# Refining a minibinder against a bacterial cupin protein

The target was a bacterial protein containing a cupin type-2 domain. Its binding site took in an N-terminal helix, several strands of the cupin fold and the loops around them, including the C-terminal tail. The binder was a 77-residue minibinder that faced this site with two helices.

Target sequence: MFTRYLLAAAFAALSITASADDKPAGKVTVVFDRPIPNIPGKSMKGVVVEYGPGAASPAHTHPKTAFIYATVLEGSFRIKIKDKPEKIYNVGENFVEEPGSVHEVSANASDTQPARLLAVFVLDSDEKVLVTPIGK

Starting binder: DERLRRQWRRYKFQMDVLIAIVKLIQAYIAMLRKMLAKSGGEEAEKLREEIAEAEEEEGQVQGLQDIVQVKQLSLEF

Predicted starting complex, target first:
Amino acid sequence: MFTRYLLAAAFAALSITASADDKPAGKVTVVFDRPIPNIPGKSMKGVVVEYGPGAASPAHTHPKTAFIYATVLEGSFRIKIKDKPEKIYNVGENFVEEPGSVHEVSANASDTQPARLLAVFVLDSDEKVLVTPIGK
Amino acid sequence: DERLRRQWRRYKFQMDVLIAIVKLIQAYIAMLRKMLAKSGGEEAEKLREEIAEAEEEEGQVQGLQDIVQVKQLSLEF
């Protein structure tokens, strides 16, 4: 009974912005999200991110509790992590983002072809905000 | 892009509300489990039913968190 009021509040909070929030199709897909059975309190989340030709993400940070492994599935990416040299990564190559890392450049290295990568997060299961724009 | 940052802040607000709601449900379930440990018979059965209902609603709010999380990630890409 009591929790029904909390559920209604949750829906009300979402409906405040519902008409302005038509989601973009197709750029981010969660392909895996499970608690890690032998490491209590941690989850593994797999996300496929697609960049159109010439696209780039704003500079951002990830949670202090997240370790990220990324591999290129299609095309190529130009990646700069703070305190590391900028590199271009091709299909099958990988990189990591250490906990608390600053992702300074994340861009499709091609102006003509799409690119896709798989990012695998290992993080606290209760961590819900996975990217924060720099300047927040 | 300032429009994208405003949208990110809106989704952050939604997520913060949902996080707070999940924490309230979890605290309620913890309270019910303490009462259950001291209970028997019909009272214990009612508490088990209440816990099950609260756990189901927790799952529904967590599903809303997943939706907001994808929306937020989509703004950064």
């Amino acid at each position: 009974m009591f929790t029904r009021y909390l559920l209604a509040a949750a829906f009300a909070a979402l409906s405040i912005t519902a008409s302005a929030d038509d989601k973009p199709a197709g750029k981010v897909t969660v392909v895996f999200d499970r608690p890690i059975p032998n490491i209590p309190g941690k989850s593994m989340k797999g996300v496929v991110v697609e960049y159109g030709p010439g696209a780039a993400s704003p500079a951002h940070t990830h949670p202090k509790t997240a370790f990220i492994y990324a591999t290129v599935l299609e095309g190529s990416f130009r990646i700069k992590i703070k305190d590391k040299p900028e590199k271009i990564y091709n299909v099958g190559e990988n990189f990591v983002e250490e906990p608390g890392s600053v992702h300074e450049v994340s861009a499709n290295a091609s102006d003509t072809q799409p690119a896709r990568l798989l990012a695998v997060f290992v993080l606290d299961s209760d961590e819900k905000v996975l990217v924060t724009p720099i300047g927040k | 892009d300032e429009r994208l940052r405003r949208q990110w802040r809106r989704y952050k607000f939604q997520m913060d509300v949902l996080i707070a709601i999940v924490k309230l449900i979890q605290a309620y379930i913890a309270m019910l489990r303490k009462m259950l440990a001291k209970s028997g018979g019909e009272e214990a059965e009612k508490l088990r039913e209440e816990i099950a209902e609260a756990e189901e609603e927790e799952g529904q709010v967590q599903g809303l968190q997943d939706i907001v999380q994808v929306k937020q990630l989509s703004l950064e890409f």

Nothing was measured in a lab: the structures and the effect of every change were computed. Each step made several substitutions in the parent, the best design up to that point, so no outcome can be pinned on a single one.

## 1. Binder positions 8, 53, 71 and 76

Trp8→Tyr, Glu53→Gln, Lys71→Leu and Glu76→Asp came out behind the parent in the prediction. The variant could not be placed reliably, leaving only the old contacts as clues. Binder Trp8 had hydrogen-bonded to the backbone of target Val131 and rested against Thr132 and Pro133. Binder Glu76 also lay on target Val131 and Pro133, so shrinking both may have loosened the hold on the tail. The other replaced residues had little or no contact.

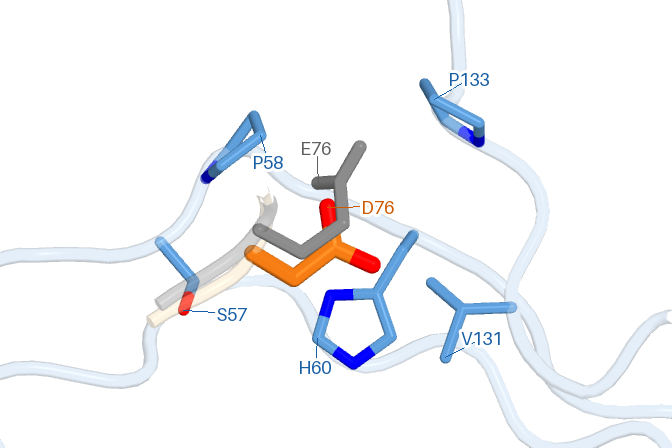
Glu76→Asp, with the old side chain gray, the new one orange, and target residues including Ser57, Val131 and Pro133 blue. These views use one predicted model apiece and draw its polar contacts as dashes; only those that persist from model to model count as bonds in the text.

## 2. Binder positions 50, 57 and 73

Glu50→Trp, Glu57→Asp and Leu73→Tyr were computed to be unfavorable, again without a dependable binding mode. Binder Leu73 had nestled among target Val28, Leu130 and Val131, a nonpolar patch that may not suit a longer ring with a hydroxyl. Binder Glu57 had hydrogen-bonded to target Thr3 and the Arg4 backbone, while binder Glu50 only grazed the target.

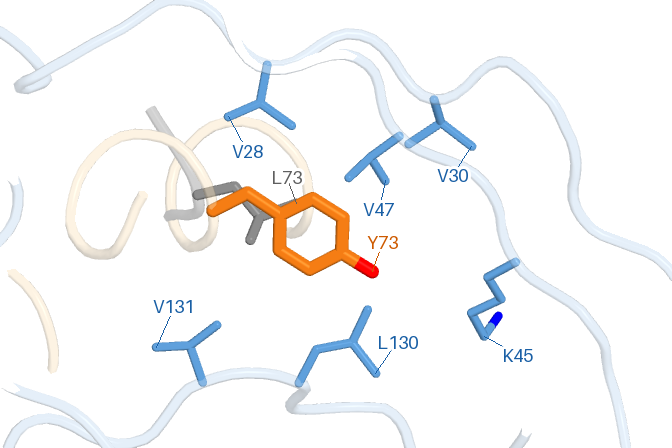
Leu73→Tyr beside target Val28, Leu130 and Val131.

## 3. Binder positions 64, 65 and 68

Leu64→Arg, Gln65→Asp and Val68→Ile were predicted to destabilize the complex severely. No trustworthy arrangement emerged. Binder Leu64 had covered target Ala10, Phe11 and Leu14, and burying a charge against that oily helix face would probably be costly. Binder Gln65 had leaned on target Lys128, and binder Val68 had only brushed target Leu14.

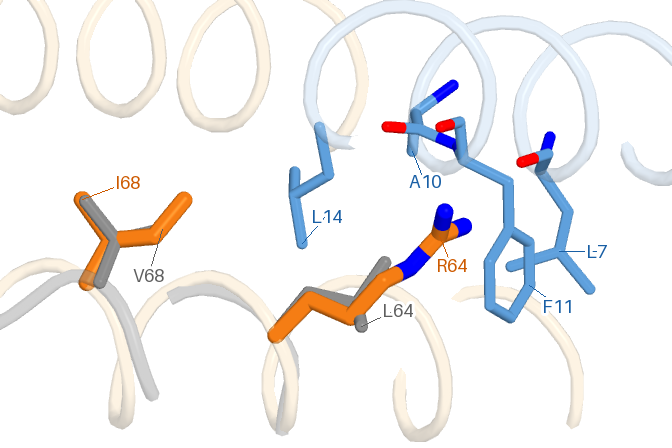
Leu64→Arg and Val68→Ile, overlaid on the parent's pose near target Leu7, Ala10, Phe11 and Leu14.

## 4. Binder positions 9, 57, 74 and 76

Arg9→Glu, Glu57→Asp, Ser74→Glu and Glu76→Tyr came out far ahead in the prediction, and this variant became the parent.

Binder Tyr76 kept the contacts with target Val131 and Pro133, added Pro58 and His60, and moved its backbone hydrogen bond from target Ser57 to His60. Aromatic rings stack well on prolines, which may explain the fit. Where the short serine had hardly reached, binder Glu74 lay along target Pro24, Lys27 and Val28 and hydrogen-bonded to the Val28 backbone.

Binder Glu9 formed a salt bridge with target Lys136, and binder Asp57 kept its hydrogen bonds while adding a salt bridge with target Arg4. Asp57 had also appeared in step 2, a reminder that a losing set can contain an acceptable substitution.

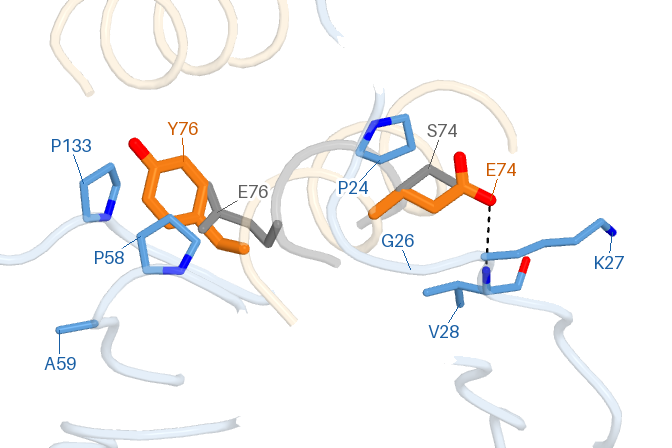
Glu76→Tyr and Ser74→Glu with target Pro24, Lys27, Val28, Pro58 and Pro133.

## 5. Binder positions 4, 5, 15 and 75

Leu4→Pro, Arg5→Met, Met15→Asn and Leu75→Asn were computed to be strongly unfavorable. The binder adopted a different pose, in which none of the new residues made lasting contact. In the parent, binder Leu4 had met target Pro58, binder Arg5 had hydrogen-bonded to the backbone of target Ile134, and binder Met15 had covered target Lys128 and Val129. Proline may also have disturbed the start of the binder's first helix.

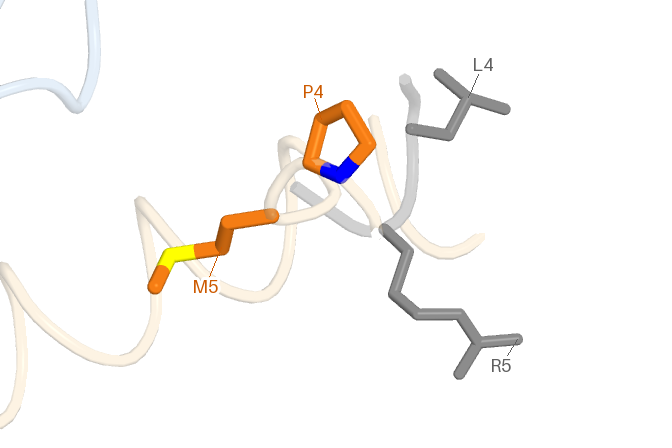
Arg5→Met and Leu4→Pro, with the old binder overlaid on the new pose and no target residue near enough to draw.

## 6. Binder positions 25, 56 and 72

Ile25→Met, Glu56→Tyr and Gln72→Met were predicted to stabilize the complex, and all were carried into a new parent. Binder Met25 retained target Thr3 and Leu6 and also reached Leu7, plausibly because it is longer and more flexible than isoleucine. Binder Met72 settled against target Val129, a nonpolar partner that glutamine had only skimmed. Binder Tyr56 made no persistent contact and may have been a passenger.

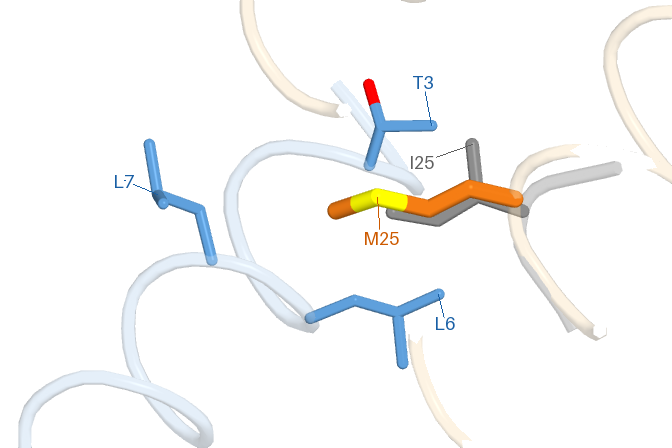
Ile25→Met against target Thr3, Leu6 and Leu7.

## 7. Binder positions 3, 74 and 75

With Arg3→Asn, Glu74→Phe and Leu75→Ser, the design fell far behind in the prediction and had no reliable placement. Binder Arg3 and Leu75 had contributed little direct contact, so suspicion fell on position 74. Phenylalanine has no side-chain group able to hydrogen-bond to the backbone of target Val28, and no charge to complement the nearby Lys27.

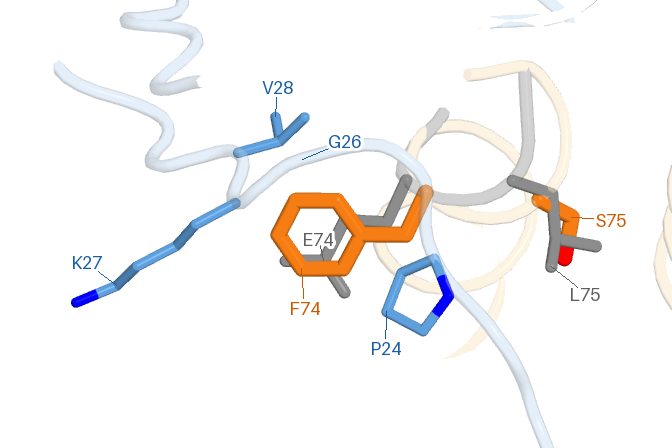
Glu74→Phe and Leu75→Ser, overlaid on the parent's pose near target Pro24, Gly26, Lys27 and Val28.

## 8. Binder positions 8, 70 and 73

Trp8→Thr, Val70→Phe and Leu73→Trp were computed to be highly unfavorable, and the binder's position was left uncertain. Threonine was probably too small to replace the binder's tryptophan along the target's tail. Binder Val70 and Leu73 had both touched target Val28, so enlarging them together may have crowded that strand.

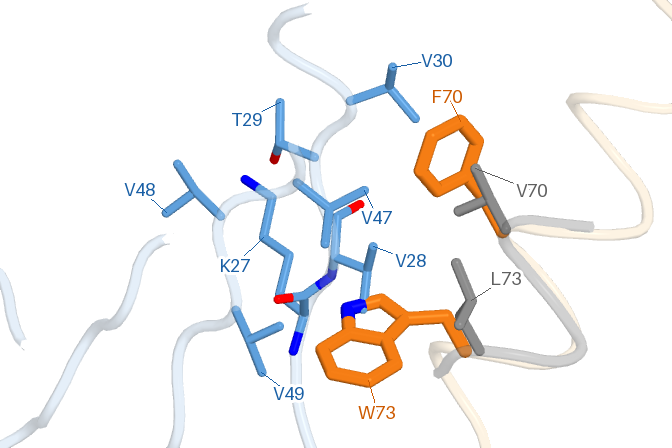
Leu73→Trp and Val70→Phe, overlaid on the parent's pose near target Val28, Val30, Val47 and Val49.

## 9. Binder positions 19, 25, 69 and 77

A large destabilization was predicted for Ile19→Trp, Met25→Phe, Gln69→Tyr and Phe77→His. Binder Phe77 had filled a pocket lined by target Val47, Val49, His60, His62, Ala119, Phe121 and Val131. The smaller, more polar histidine kept only the Val49 contact and a hydrogen bond to His60, probably a poor exchange for that burial.

Binder Tyr69 traded hydrogen bonds with target Lys45 and the Lys128 backbone for one with Asp33. Binder Phe25 lost target Leu7, while binder Trp19 added contact with target Asp126.

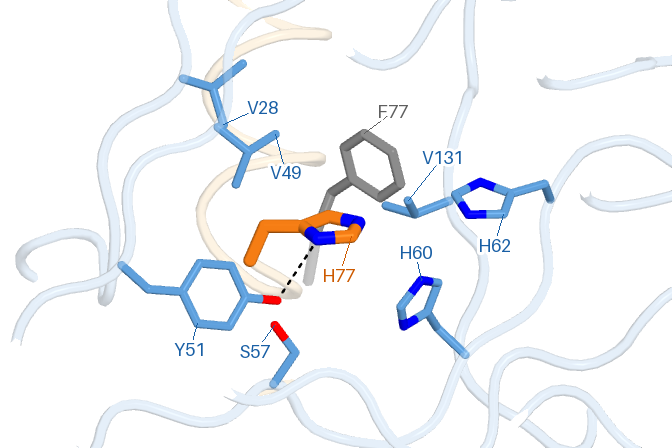
Phe77→His among target Val49, Tyr51, His60, His62 and Val131.

## 10. Binder positions 50, 64 and 74

Glu50→Arg, Leu64→Val and Glu74→Leu came out far behind in the prediction. Binder Leu74 still touched target Val28 but lost the backbone hydrogen bond, along with Pro24 and Lys27. As in step 7, hydrophobic bulk seemed a poor replacement for glutamate. The shorter binder Val64 no longer reached target Ala10, and binder Arg50 found no stable partner.

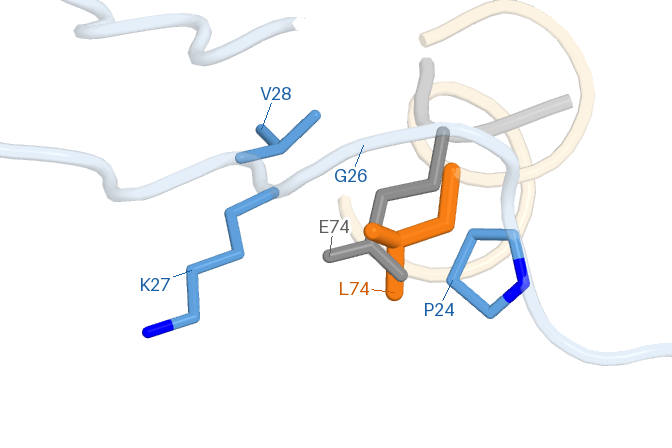
Glu74→Leu beside target Pro24, Gly26, Lys27 and Val28.

## 11. Binder positions 10, 18, 69 and 76

Arg10→Trp, Leu18→Ala, Gln69→Tyr and Tyr76→Val were computed to be very unfavorable. Binder Val76 lost target Pro58, and its backbone hydrogen bond returned from target His60 to Ser57. Binder Ala18 gave up target Ala10 and scarcely reached Leu14, while binder Tyr69 again lacked glutamine's hydrogen bonds. A new contact between binder Trp10 and target Ile16 apparently could not compensate.

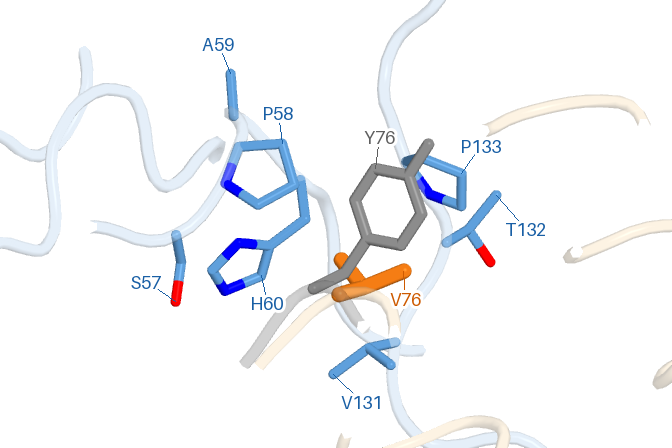
Tyr76→Val near target Ser57, Pro58, His60, Val131 and Pro133.

## 12. Binder positions 25, 65 and 69

Met25→Ser, Gln65→Trp and Gln69→Val were predicted to destabilize the complex greatly. Binder Ser25 was too short to cover target Thr3, Leu6 and Leu7. Binder Val69 kept target Leu130 but, lacking an amide, lost the hydrogen bonds to Lys45 and the Lys128 backbone. For all its size, binder Trp65 met only target Lys128, as glutamine had.

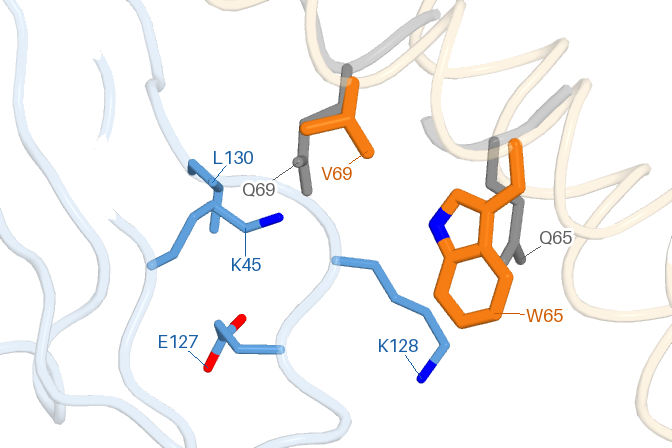
Gln69→Val and Gln65→Trp with target Lys45, Glu127, Lys128 and Leu130.

## 13. Binder positions 53, 72 and 77

Glu53→Tyr, Met72→Tyr and Phe77→Arg landed far behind the parent in the prediction, with no convincing bound arrangement. The likeliest cause was the charged arginine, which would be ill suited to the largely nonpolar pocket that binder Phe77 had occupied. Replacing binder Met72 may also have upset its contact with target Val129.

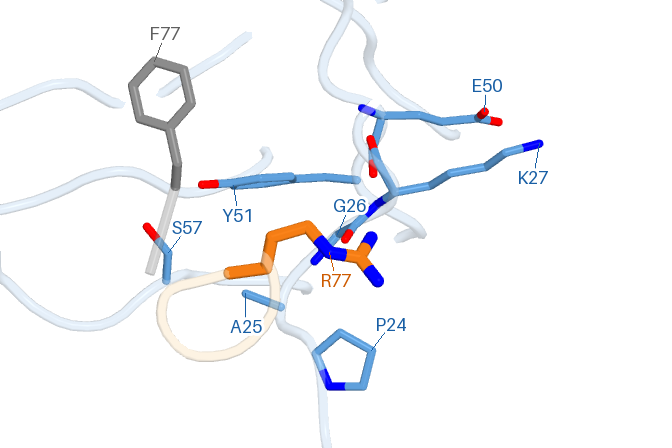
Phe77→Arg, overlaid on the parent's pose near target Gly26, Lys27, Tyr51 and Ser57.

## 14. Binder positions 4, 53, 54 and 64

Leu4→Phe, Glu53→Ala, Ala54→Ser and Leu64→Phe were computed to be roughly neutral, so the parent was retained. Binder Phe64 kept target Ala10, Phe11 and Leu14 and added Leu7. Binder Ser54 gained a hydrogen bond to target Thr3, and binder Phe4 stayed on target Pro58. However, binder Gln14, Leu18 and Val68 all lost their packing against target Leu14, so gains and losses may have canceled.

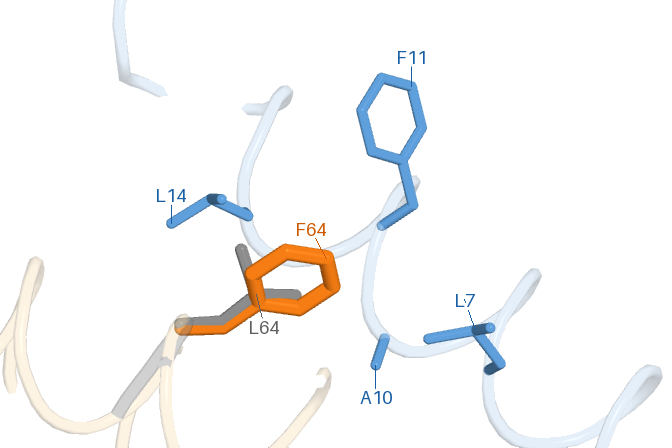
Leu64→Phe against target Leu7, Ala10, Phe11 and Leu14.

## 15. Binder positions 8, 18 and 28

The prediction put Trp8→Leu, Leu18→Tyr and Tyr28→Phe far behind. Binder Leu8 touched only target Pro133, losing Thr132 and the hydrogen bond to the Val131 backbone. Binder Tyr18 hydrogen-bonded to the backbone of target Ala10 and Leu14 but gave up nonpolar contact with Leu14. Binder Phe28 preserved the contacts with target Phe2 and Thr3, making it the least likely cause.

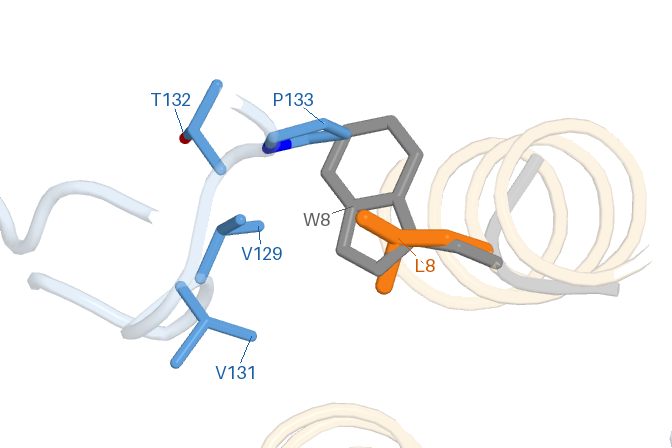
Trp8→Leu beside target Val129, Val131, Thr132 and Pro133.

## 16. Binder positions 18, 54, 61 and 64

Leu18→Ile, Ala54→Pro, Val61→Phe and Leu64→Ala were computed to be unfavorable. Binder Ala64 fell out of contact, and the larger binder Phe61 did not make up for it, meeting the same target Leu7 and Ala10 as valine had. Binder Ile18 lost target Ala10. Binder Pro54 eased away from target Thr3 and may have strained its own helix.

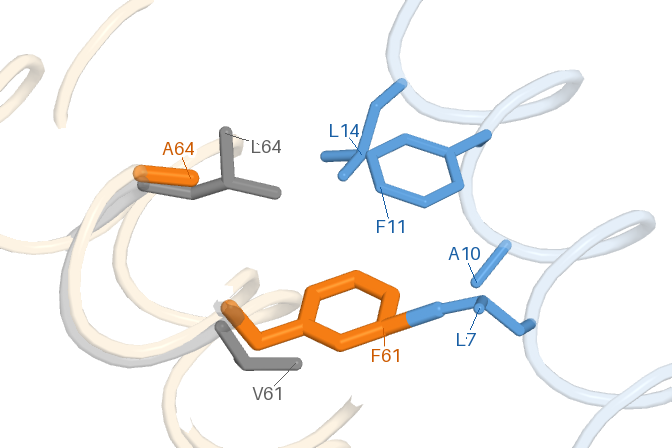
Val61→Phe and Leu64→Ala facing target Leu7, Ala10, Phe11 and Leu14.

## What this target wants from a binder

The best design was the parent from step 6, which carried Arg9→Glu, Ile25→Met, Glu56→Tyr, Glu57→Asp, Gln72→Met, Ser74→Glu and Glu76→Tyr. It came out far ahead of the start, with a confidently predicted interface, although the salt bridge from binder Glu9 did not persist in it.

Final binder: DERLRRQWERYKFQMDVLIAIVKLMQAYIAMLRKMLAKSGGEEAEKLREEIAEAEYDEGQVQGLQDIVQVKMLELYF

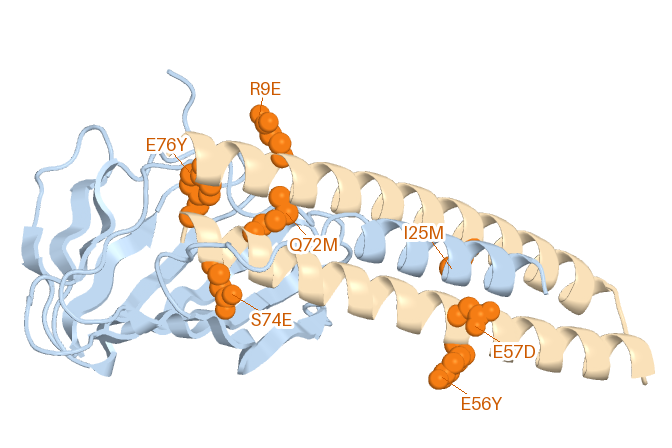
The final complex, with the target pale blue, the binder pale orange and the side chains that differ from the start as orange spheres.

Along the target's N-terminal helix, the predictions favored substantial nonpolar side chains: binder Leu18, Met25 and Leu64, with phenylalanine apparently tolerated at 64. Binder Asp57 supplied a polar anchor at target Thr3 and Arg4.

On the cupin strands and loops, they favored binder Phe77 in the pocket, Tyr76 between target Pro58 and Pro133, Trp8 and Met72 along the tail, and a modestly sized Leu73. Binder Gln69 and Glu74 provided hydrogen bonds to the target backbone, with Gln69 also engaging target Lys45.

The changes to avoid, judging from combinations that fared worse in the predictions, were shrinking binder positions 8, 18, 25, 64 or 76, placing a large ring at 73, putting a charge at 64 or a polar side chain at 77, and exchanging Gln69 or Glu74 for hydrophobic or aromatic residues.